Substitutions in a minibinder designed against SafD

The target is the pilin structural protein SafD, a pilus assembly protein of Salmonella enterica.

Target sequence: AEKLQTTLRVGTYFRAGHVPDGMVLAQGWVTYHGSHSGFRVWSDEQKAGNTPTVLLLSGQQDPRHHIQVRLEGEGWQPDTVSGRGAILRTAADNASFSVVVDGNQEVPADTWTLDFKACALAQEDTDNKQGSFLPNSEQQKSVDIVFSS

Starting binder sequence: MEKELPVTERTYVIHFPDPDDEDADSYSYTIQNTYDEETDTYEVVITYYNKNGEIVKVEVIELEAQ

Backbone model:
């Protein structure tokens, strides 16, 4: 069966205050065993600025709190045509990327959300599946992780 | 023309506690989100790790696509 799997490992040991450029906040993996030409990872609601791989996150306690992060990884390229995140062109079943702090920042105490979408990319083949449709949307039942009481 | 095969979407939480909060616990966790085309569902597995890297909790949640 063709299954798309995404895994994100969110690190700990973060503390409010000064955070350096490139500090890793999370490691991500995408896996797809079906035929594909690449992977895309992106966020529709949190994209910031002109660089498709840069996201601006808002704080849960105070929406005026922000942290700027970027997607990066070997072989991943910003999709400057669509503005939608990063693309890795590969037929390999697995790919990995990182979410890192984008520039030195002063980060207030807060909890941040990161909304990711991921997919595999494939060339549409009308000869094989006439009338077949992929789900265009996903109803997400959010799973919130709260570290403190 | 390229198409986007099953799109997954998930919200992740990143916590930056106050450095003066001595009671703040830090966990690392993983979220594995798998779309099963046969059932049109997502399986979400969340694994929580303590500071020593040991698994302390695993949650499995099934979500239906809309």
């Amino acid at each position: 069966a063709e299954k798309l799997q995404t895994t994100l490992r969110v690190g700990t040991y973060f503390r409010a205050g000064h955070v350096p450029d490139g500090m890793v906040l999370a490691q991500g993996w995408v896996t797809y065993h079906g035929s594909h030409s690449g992977f895309r990872v992106w966020s529709d609601e949190q994209k910031a600025g002109n660089t498709p791989t840069v996201l601006l996150l808002s704080g849960q306690q105070d929406p005026r709190h922000h942290i700027q992060v970027r997607l990066e990884g070997e072989g991943w390229q910003p999709d400057t045509v669509s503005g939608r995140g990063a693309i890795l062109r590969t037929a390999a079943d697995n790919a990995s990327f990182s979410v890192v702090v984008d520039g030195n920042q002063e980060v207030p105490a807060d909890t941040w959300t990161l909304d990711f979408k991921a997919c595999a990319l494939a060339q549409e083949d009308t000869d094989n599946k006439q009338g077949s449709f992929l789900p265009n949307s996903e109803q997400q039942k959010s799973v919130d992780i709260v570290f403190s009481s | 023309m390229e198409k986007e095969l099953p799109v997954t979407e998930r919200t992740y939480v990143i916590h930056f506690p106050d450095p003066d909060d001595e009671d703040a616990d830090s966990y690392s966790y993983t979220i594995q989100n798998t779309y099963d085309e046969e059932t049109d569902t997502y399986e979400v597995v969340i694994t929580y790790y303590n500071k020593n890297g040991e698994i302390v909790k695993v949650e499995v949640i099934e979500l239906e696509a809309q």

All structures and binding outcomes described here are computational predictions, and none has been measured.

The first design carries the binder substitutions Arg10→Asn, His15→Pro and Gln32→Thr. In the parent, Arg10 pairs its backbone with target Phe116, His15 hydrogen-bonds to target Thr111 and lies against Phe147, and Gln32 touches target Gln5. The design scores far below the parent and has no reliable bound model. Proline is a plausible cause, since it removes the histidine side chain and a backbone hydrogen-bond donor from the binder's first strand.

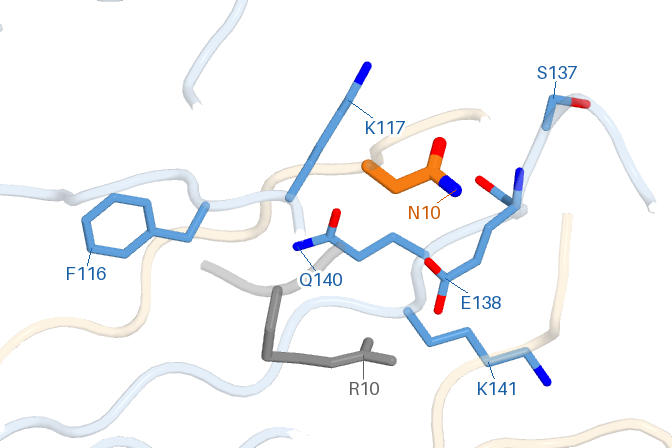
Binder Arg10→Asn overlaid on the parent's pose near target Phe116 and Lys117, with the old side chain gray, the new one orange and target residues blue. Throughout, dashed lines are the polar contacts of just the one model drawn; only those that persist from model to model count as bonds in the text.

The second design combines Val13→Leu, at a contact with target Ile145, and Asn33→His, where the second strand pairs with the backbone of target Thr6. The modelled interface deteriorates. Placement of the binder becomes uncertain, so the reason is unclear, although both replacements are bulkier and may fit less well.

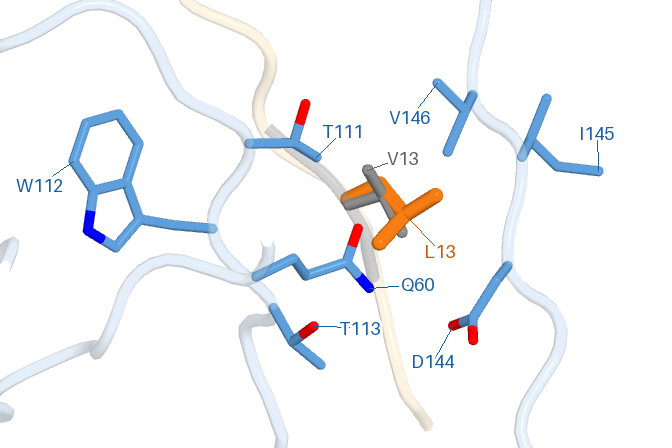
Binder Val13→Leu with target Thr111, Thr113 and Ile145.

Next come Glu9→Thr and Tyr35→Arg. Glu9 rests against target Lys117, while Tyr35 pairs with the backbone of target Leu4 and contacts Pro135. The pair is predicted to be strongly deleterious, leaving no dependable pose. Losing an acid beside lysine or an aromatic ring beside proline could each contribute.

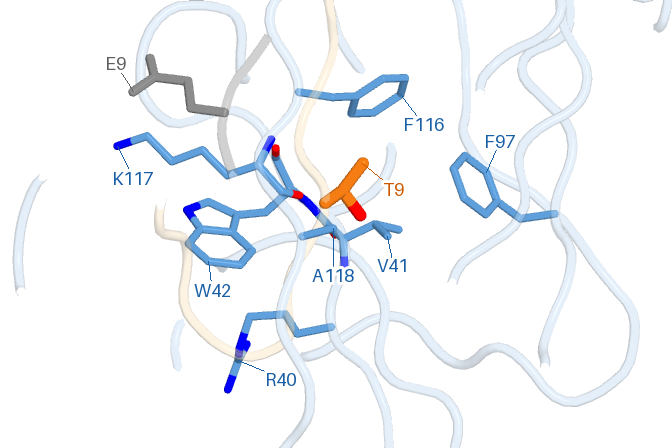
Binder Glu9→Thr overlaid on the parent's pose near target Phe116, Lys117 and Ala118.

Glu2→Arg, Glu9→Asp and Phe16→Tyr are tested together. Glu2 forms a salt bridge with target Arg89 and a hydrogen bond with Ser37, Glu9 touches target Lys117, and Phe16 occupies a largely nonpolar pocket that includes target Phe14, Val19, Leu25, Ile67, Val107 and Trp112. This design scores well below the parent and cannot be placed with confidence. An added hydroxyl may suit that pocket poorly, but the charge reversal and the shortened acid are also candidates.

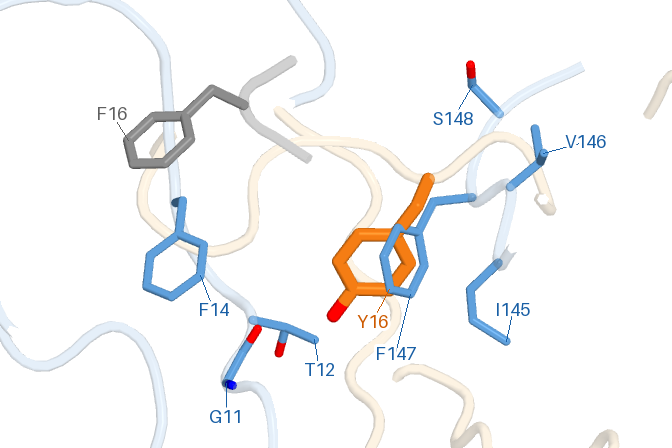
Binder Phe16→Tyr overlaid on the parent's pose, with target Phe14, Ile145 and Phe147.

The fifth design makes Glu2→Asn, Leu5→Asp and Tyr29→Phe. Glu2 is the partner of target Arg89, Leu5 sits among target Tyr32, Ala120, Ala122 and Leu134, and Tyr29 lies against target Val10, Ile145 and Phe147. The modelled interface deteriorates sharply, and no trustworthy complex emerges. Putting a carboxylate into the nonpolar surroundings of Leu5 seems especially costly, though the three effects cannot be separated.

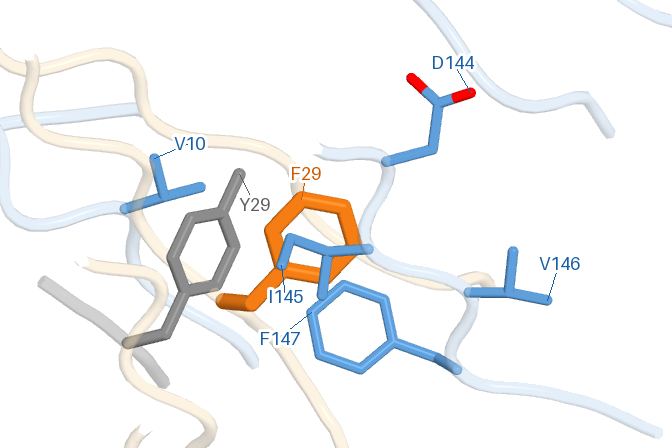
Binder Tyr29→Phe overlaid on the parent's pose near target Val10, Ile145 and Phe147.

Phe16→Val, Gln32→Gly and Asp40→Glu alter, respectively, the pocket residue, the contact with target Gln5 and a third-strand residue that only grazes target Pro135. The set is predicted to be highly deleterious, with the binding mode unresolved. Valine probably underfills the pocket, and glycine tends to destabilize a strand.

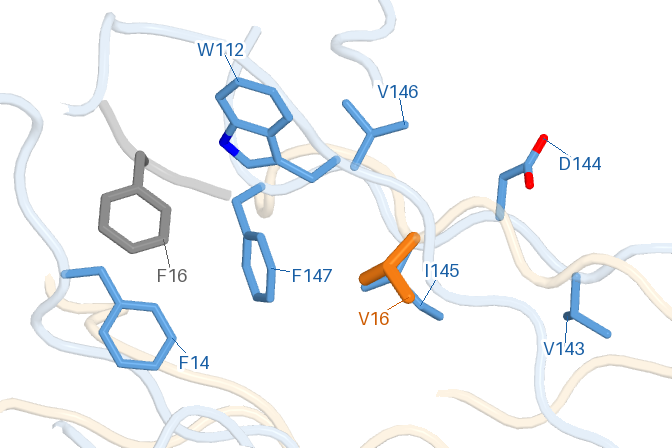
Binder Phe16→Val overlaid on the parent's pose, with target Phe14 and Trp112.

The seventh design comprises Arg10→Asn, Tyr12→Ile and Gln32→Thr. Arg10 pairs with target Phe116, Tyr12 contacts target Leu8, Leu114 and Phe116, and Gln32 touches target Gln5. It scores above the parent and takes its place. Asn10 keeps the backbone pairing and adds contact with target Leu8, Ile12 lies against target Leu8, Val10 and Leu114, and Thr32 gains a hydrogen bond to target Thr7. Isoleucine and threonine both favor strands, and isoleucine may suit this aliphatic surface better than tyrosine. Because Asn10 and Thr32 also appeared in the first design, Pro15 becomes the likelier source of that earlier loss.

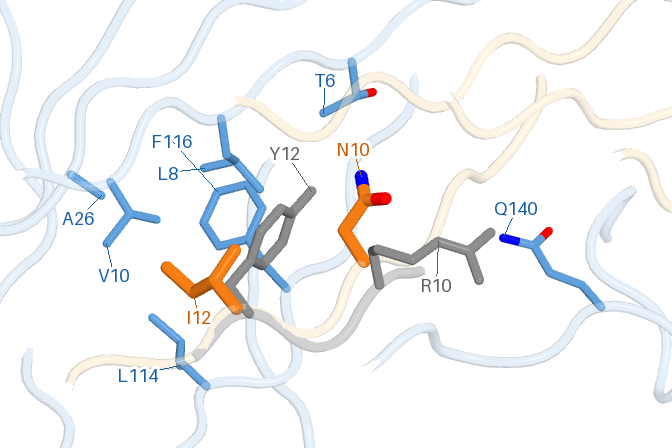
Binder Tyr12→Ile and Arg10→Asn with target Leu8, Val10, Leu114 and Phe116.

On this parent, Glu9→Arg is paired with Ile14→Arg. Glu9 lies between target Asp115 and Lys117, and Ile14 contacts target Phe14 and Leu25. The result scores far below the parent and yields no credible pose. Although Arg9 would remove a like-charge approach to Asp115, it could repel Lys117, and Arg14 would probably bury a charge among hydrophobic side chains.

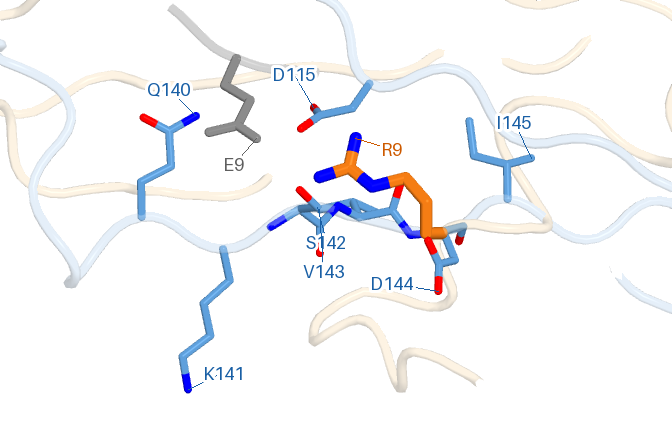
Binder Glu9→Arg overlaid on the parent's pose near target Asp115, Gln140 and Lys141.

The ninth design introduces Lys3→Glu, Asn10→Trp and Asn33→Glu. The original residues pair with the backbones of target Ala122, Phe116 and Thr6, respectively, and Asn10 also touches target Leu8. The combination is predicted to be deleterious. All these contacts persist, while Glu3 reaches target Glu124 and Glu33 forms a salt bridge with target Lys141. Binder Phe16 loses contact with target Val19. The contacts do not clearly explain the decline, though Glu3 brings two acids together.

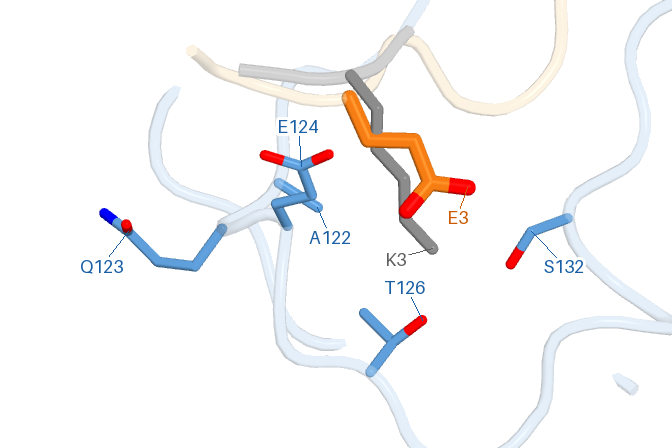
Binder Lys3→Glu with target Ala122, Gln123 and Glu124.

Ala24→Lys changes a loop residue at the fringe of target Arg15, and Tyr48→Phe changes a third-strand contact with target Ile145. The pair is predicted to be neutral, and the parent is retained. Lys24 finds no consistent partner, while Phe48 contacts target Phe147 instead, suggesting that the hydroxyl is dispensable while a ring remains.

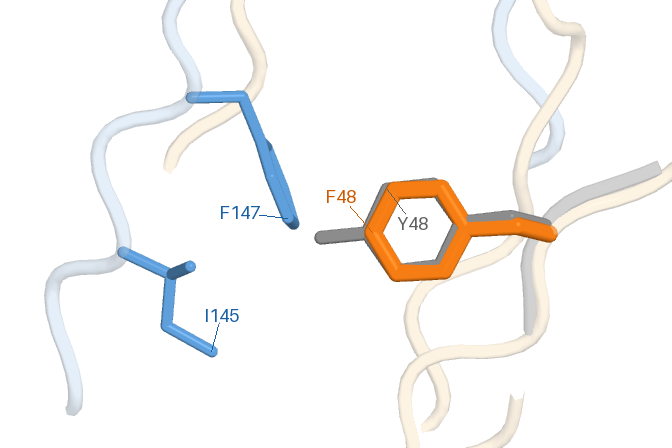
Binder Tyr48→Phe with target Ile145 and Phe147.

The eleventh design carries Glu4→Lys and Tyr27→Ala. Glu4 forms salt bridges with target Arg40 and Arg84 and touches Cys119, whereas Tyr27 only skims target Gly11, Thr12 and Ser148. The modelled interface improves, and this design becomes the parent. Lys4 contacts target Asn136, Ala27 stays peripheral, and binder Ile12 regains contact with target Phe116. The salt bridges of both Glu4 and Glu2 disappear, so they appear inessential. Removing a large, little-used ring may let the second strand settle, but the contacts leave the gain largely unexplained.

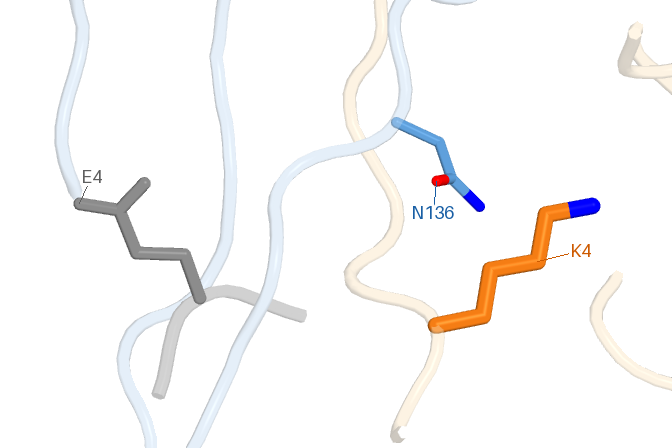
Binder Glu4→Lys near target Asn136, with the earlier binder overlaid on the new pose.

Ser26→Leu and Tyr29→Ile follow. Loop residue Ser26 brushes target Thr12 and Tyr13, while Tyr29 pairs with target Val10 and lies against Ile145 and Phe147. A large deterioration is predicted, with no reliable placement of the binder. Isoleucine may be unable to span the surface that tyrosine covers, although Leu26 could share responsibility.

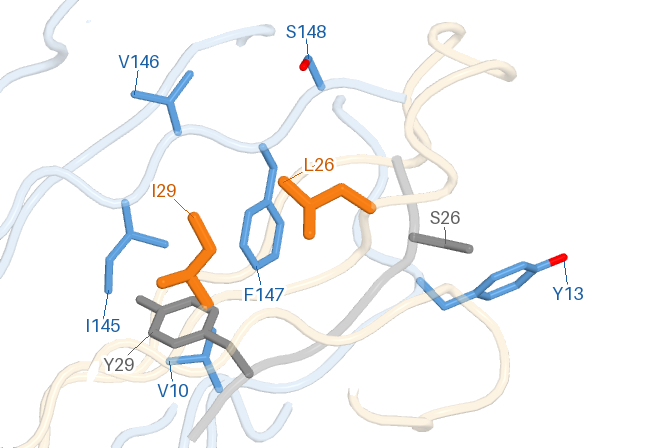
Binder Tyr29→Ile and Ser26→Leu overlaid on the parent's pose near target Val10, Tyr13, Ile145 and Phe147.

The thirteenth design makes Asp25→Glu, Ser28→Glu and Glu62→Thr. Asp25 is marginally in contact with target Phe147 and Ser149, Ser28 is similarly close to target Arg9 through Thr12, and Glu62 has no regular partner. It scores level with the parent and is not kept. Glu28 forms a salt bridge with target Arg9, while the other two stay marginal or free. Such an ion pair may do little more than repay the cost of shedding water.

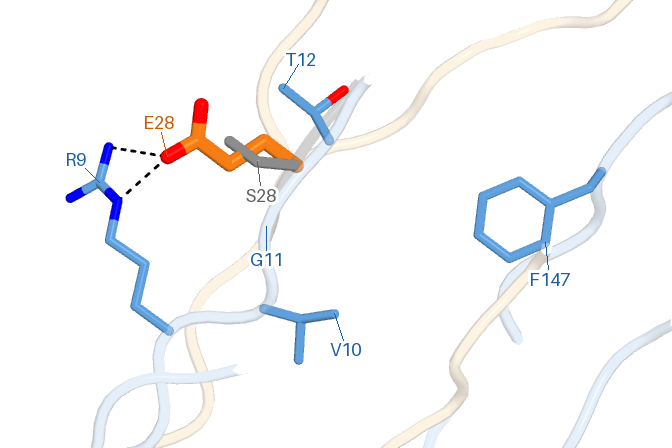
Binder Ser28→Glu with target Arg9, Val10 and Thr12.

Ser26→Tyr and Glu37→Phe alter the loops at either end of the second strand. Ser26 makes slight contact with target Thr12 and Tyr13, and Glu37 pairs with the backbone of target Glu2 and hydrogen-bonds to Tyr32. The design is predicted to be strongly beneficial and becomes the parent. Tyr26 lies against target Thr12 and Phe147, and Phe37 against target Glu2, Lys3 and Tyr32. Binder Ala27 now pairs with the backbone of target Thr12, and binder Asp23 forms a salt bridge with target Arg15. The rings probably secure both ends of a longer strand pairing, and removing an acid beside target Glu2 may also help.

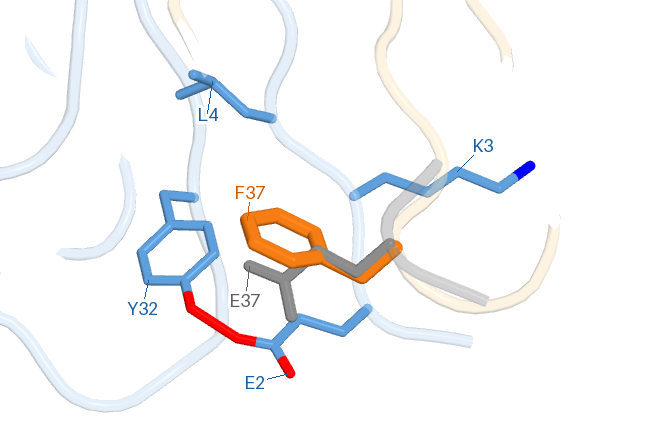
Binder Glu37→Phe with target Glu2, Lys3, Leu4 and Tyr32.

Asn10→Arg, Ile12→Tyr and Phe37→Glu restore three starting residues. Asn10 touches target Leu8, Ile12 sits among target Leu8, Val10, Leu114 and Phe116, and Phe37 covers target Glu2, Lys3 and Tyr32. The design scores far below the parent, and its pose is uncertain. This supports the joint value of the three replaced residues without showing which matters most.

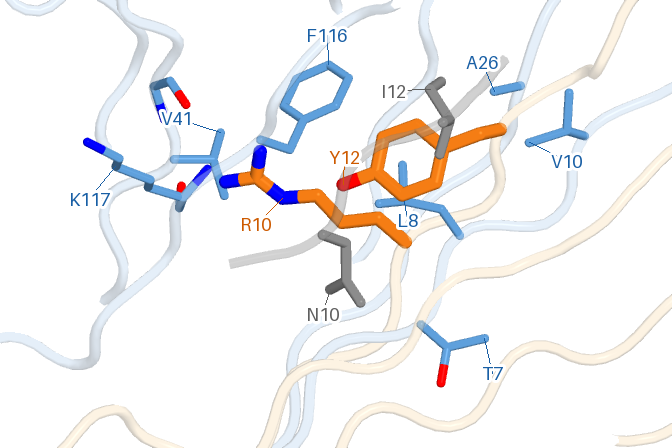
Binder Ile12→Tyr and Asn10→Arg overlaid on the parent's pose near target Leu8, Val10 and Phe116.

The sixteenth design combines Pro19→Phe, Tyr42→Gln and Tyr48→Asn. Pro19 lightly touches target Arg15 and Ala16, while the third-strand residues Tyr42 and Tyr48 contact target Gln140 and Ile145, respectively. The modelled interface deteriorates markedly. Phe19 lies against target Arg15, but binder Pro17 and Asp23 lose their interactions with that arginine, and neither Gln42 nor Asn48 holds a contact. Loss of the two rings, disturbance of the loop, or both may be responsible.

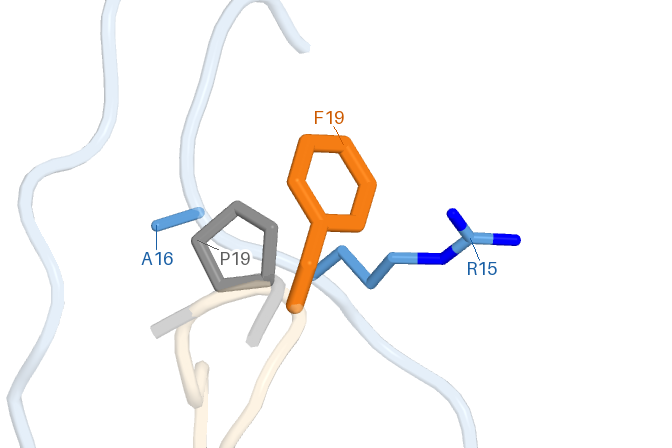
Binder Pro19→Phe with target Arg15 and Ala16.

The best design overall is the fourteenth, which scores far above the starting binder and has a confidently predicted interface. It carries Glu4→Lys, Arg10→Asn, Tyr12→Ile, Ser26→Tyr, Tyr27→Ala, Gln32→Thr and Glu37→Phe.

Final binder sequence: MEKKLPVTENTIVIHFPDPDDEDADYASYTITNTYDFETDTYEVVITYYNKNGEIVKVEVIELEAQ

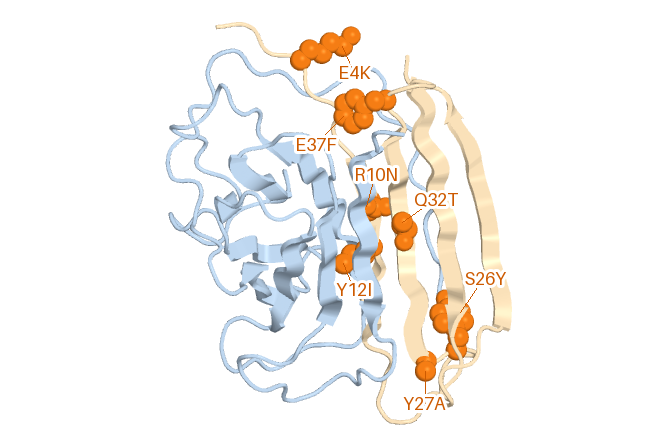
The final complex, with the target pale blue, the binder pale orange and side chains that differ from the start shown as orange spheres.

The predictions favor a binder that pairs two strands with SafD, binder residues 8 to 16 running along target Ala118 to Asp110 and binder residues 27 to 37 along target Thr12 to Glu2. The first strand is best served by a nonpolar inward face, with isoleucine at positions 12 and 14 and phenylalanine in the pocket at 16, accompanied by Glu9, Asn10 and His15. Along the second, the models favor aromatic rings at flanking positions 26 and 37, a small residue at 27, tyrosine at 29 and threonine at 32. A ring at 48, either tyrosine or phenylalanine, covers the target's Ile145 and Phe147 surface.

The predictions argue against proline within a paired strand, charges at hydrophobic contacts, changes to Phe16 or Tyr29, and small polar replacements for the third-strand tyrosines. New salt bridges do not by themselves signal better predicted binding. Because every design changes several residues at once, these preferences remain inferences from combinations.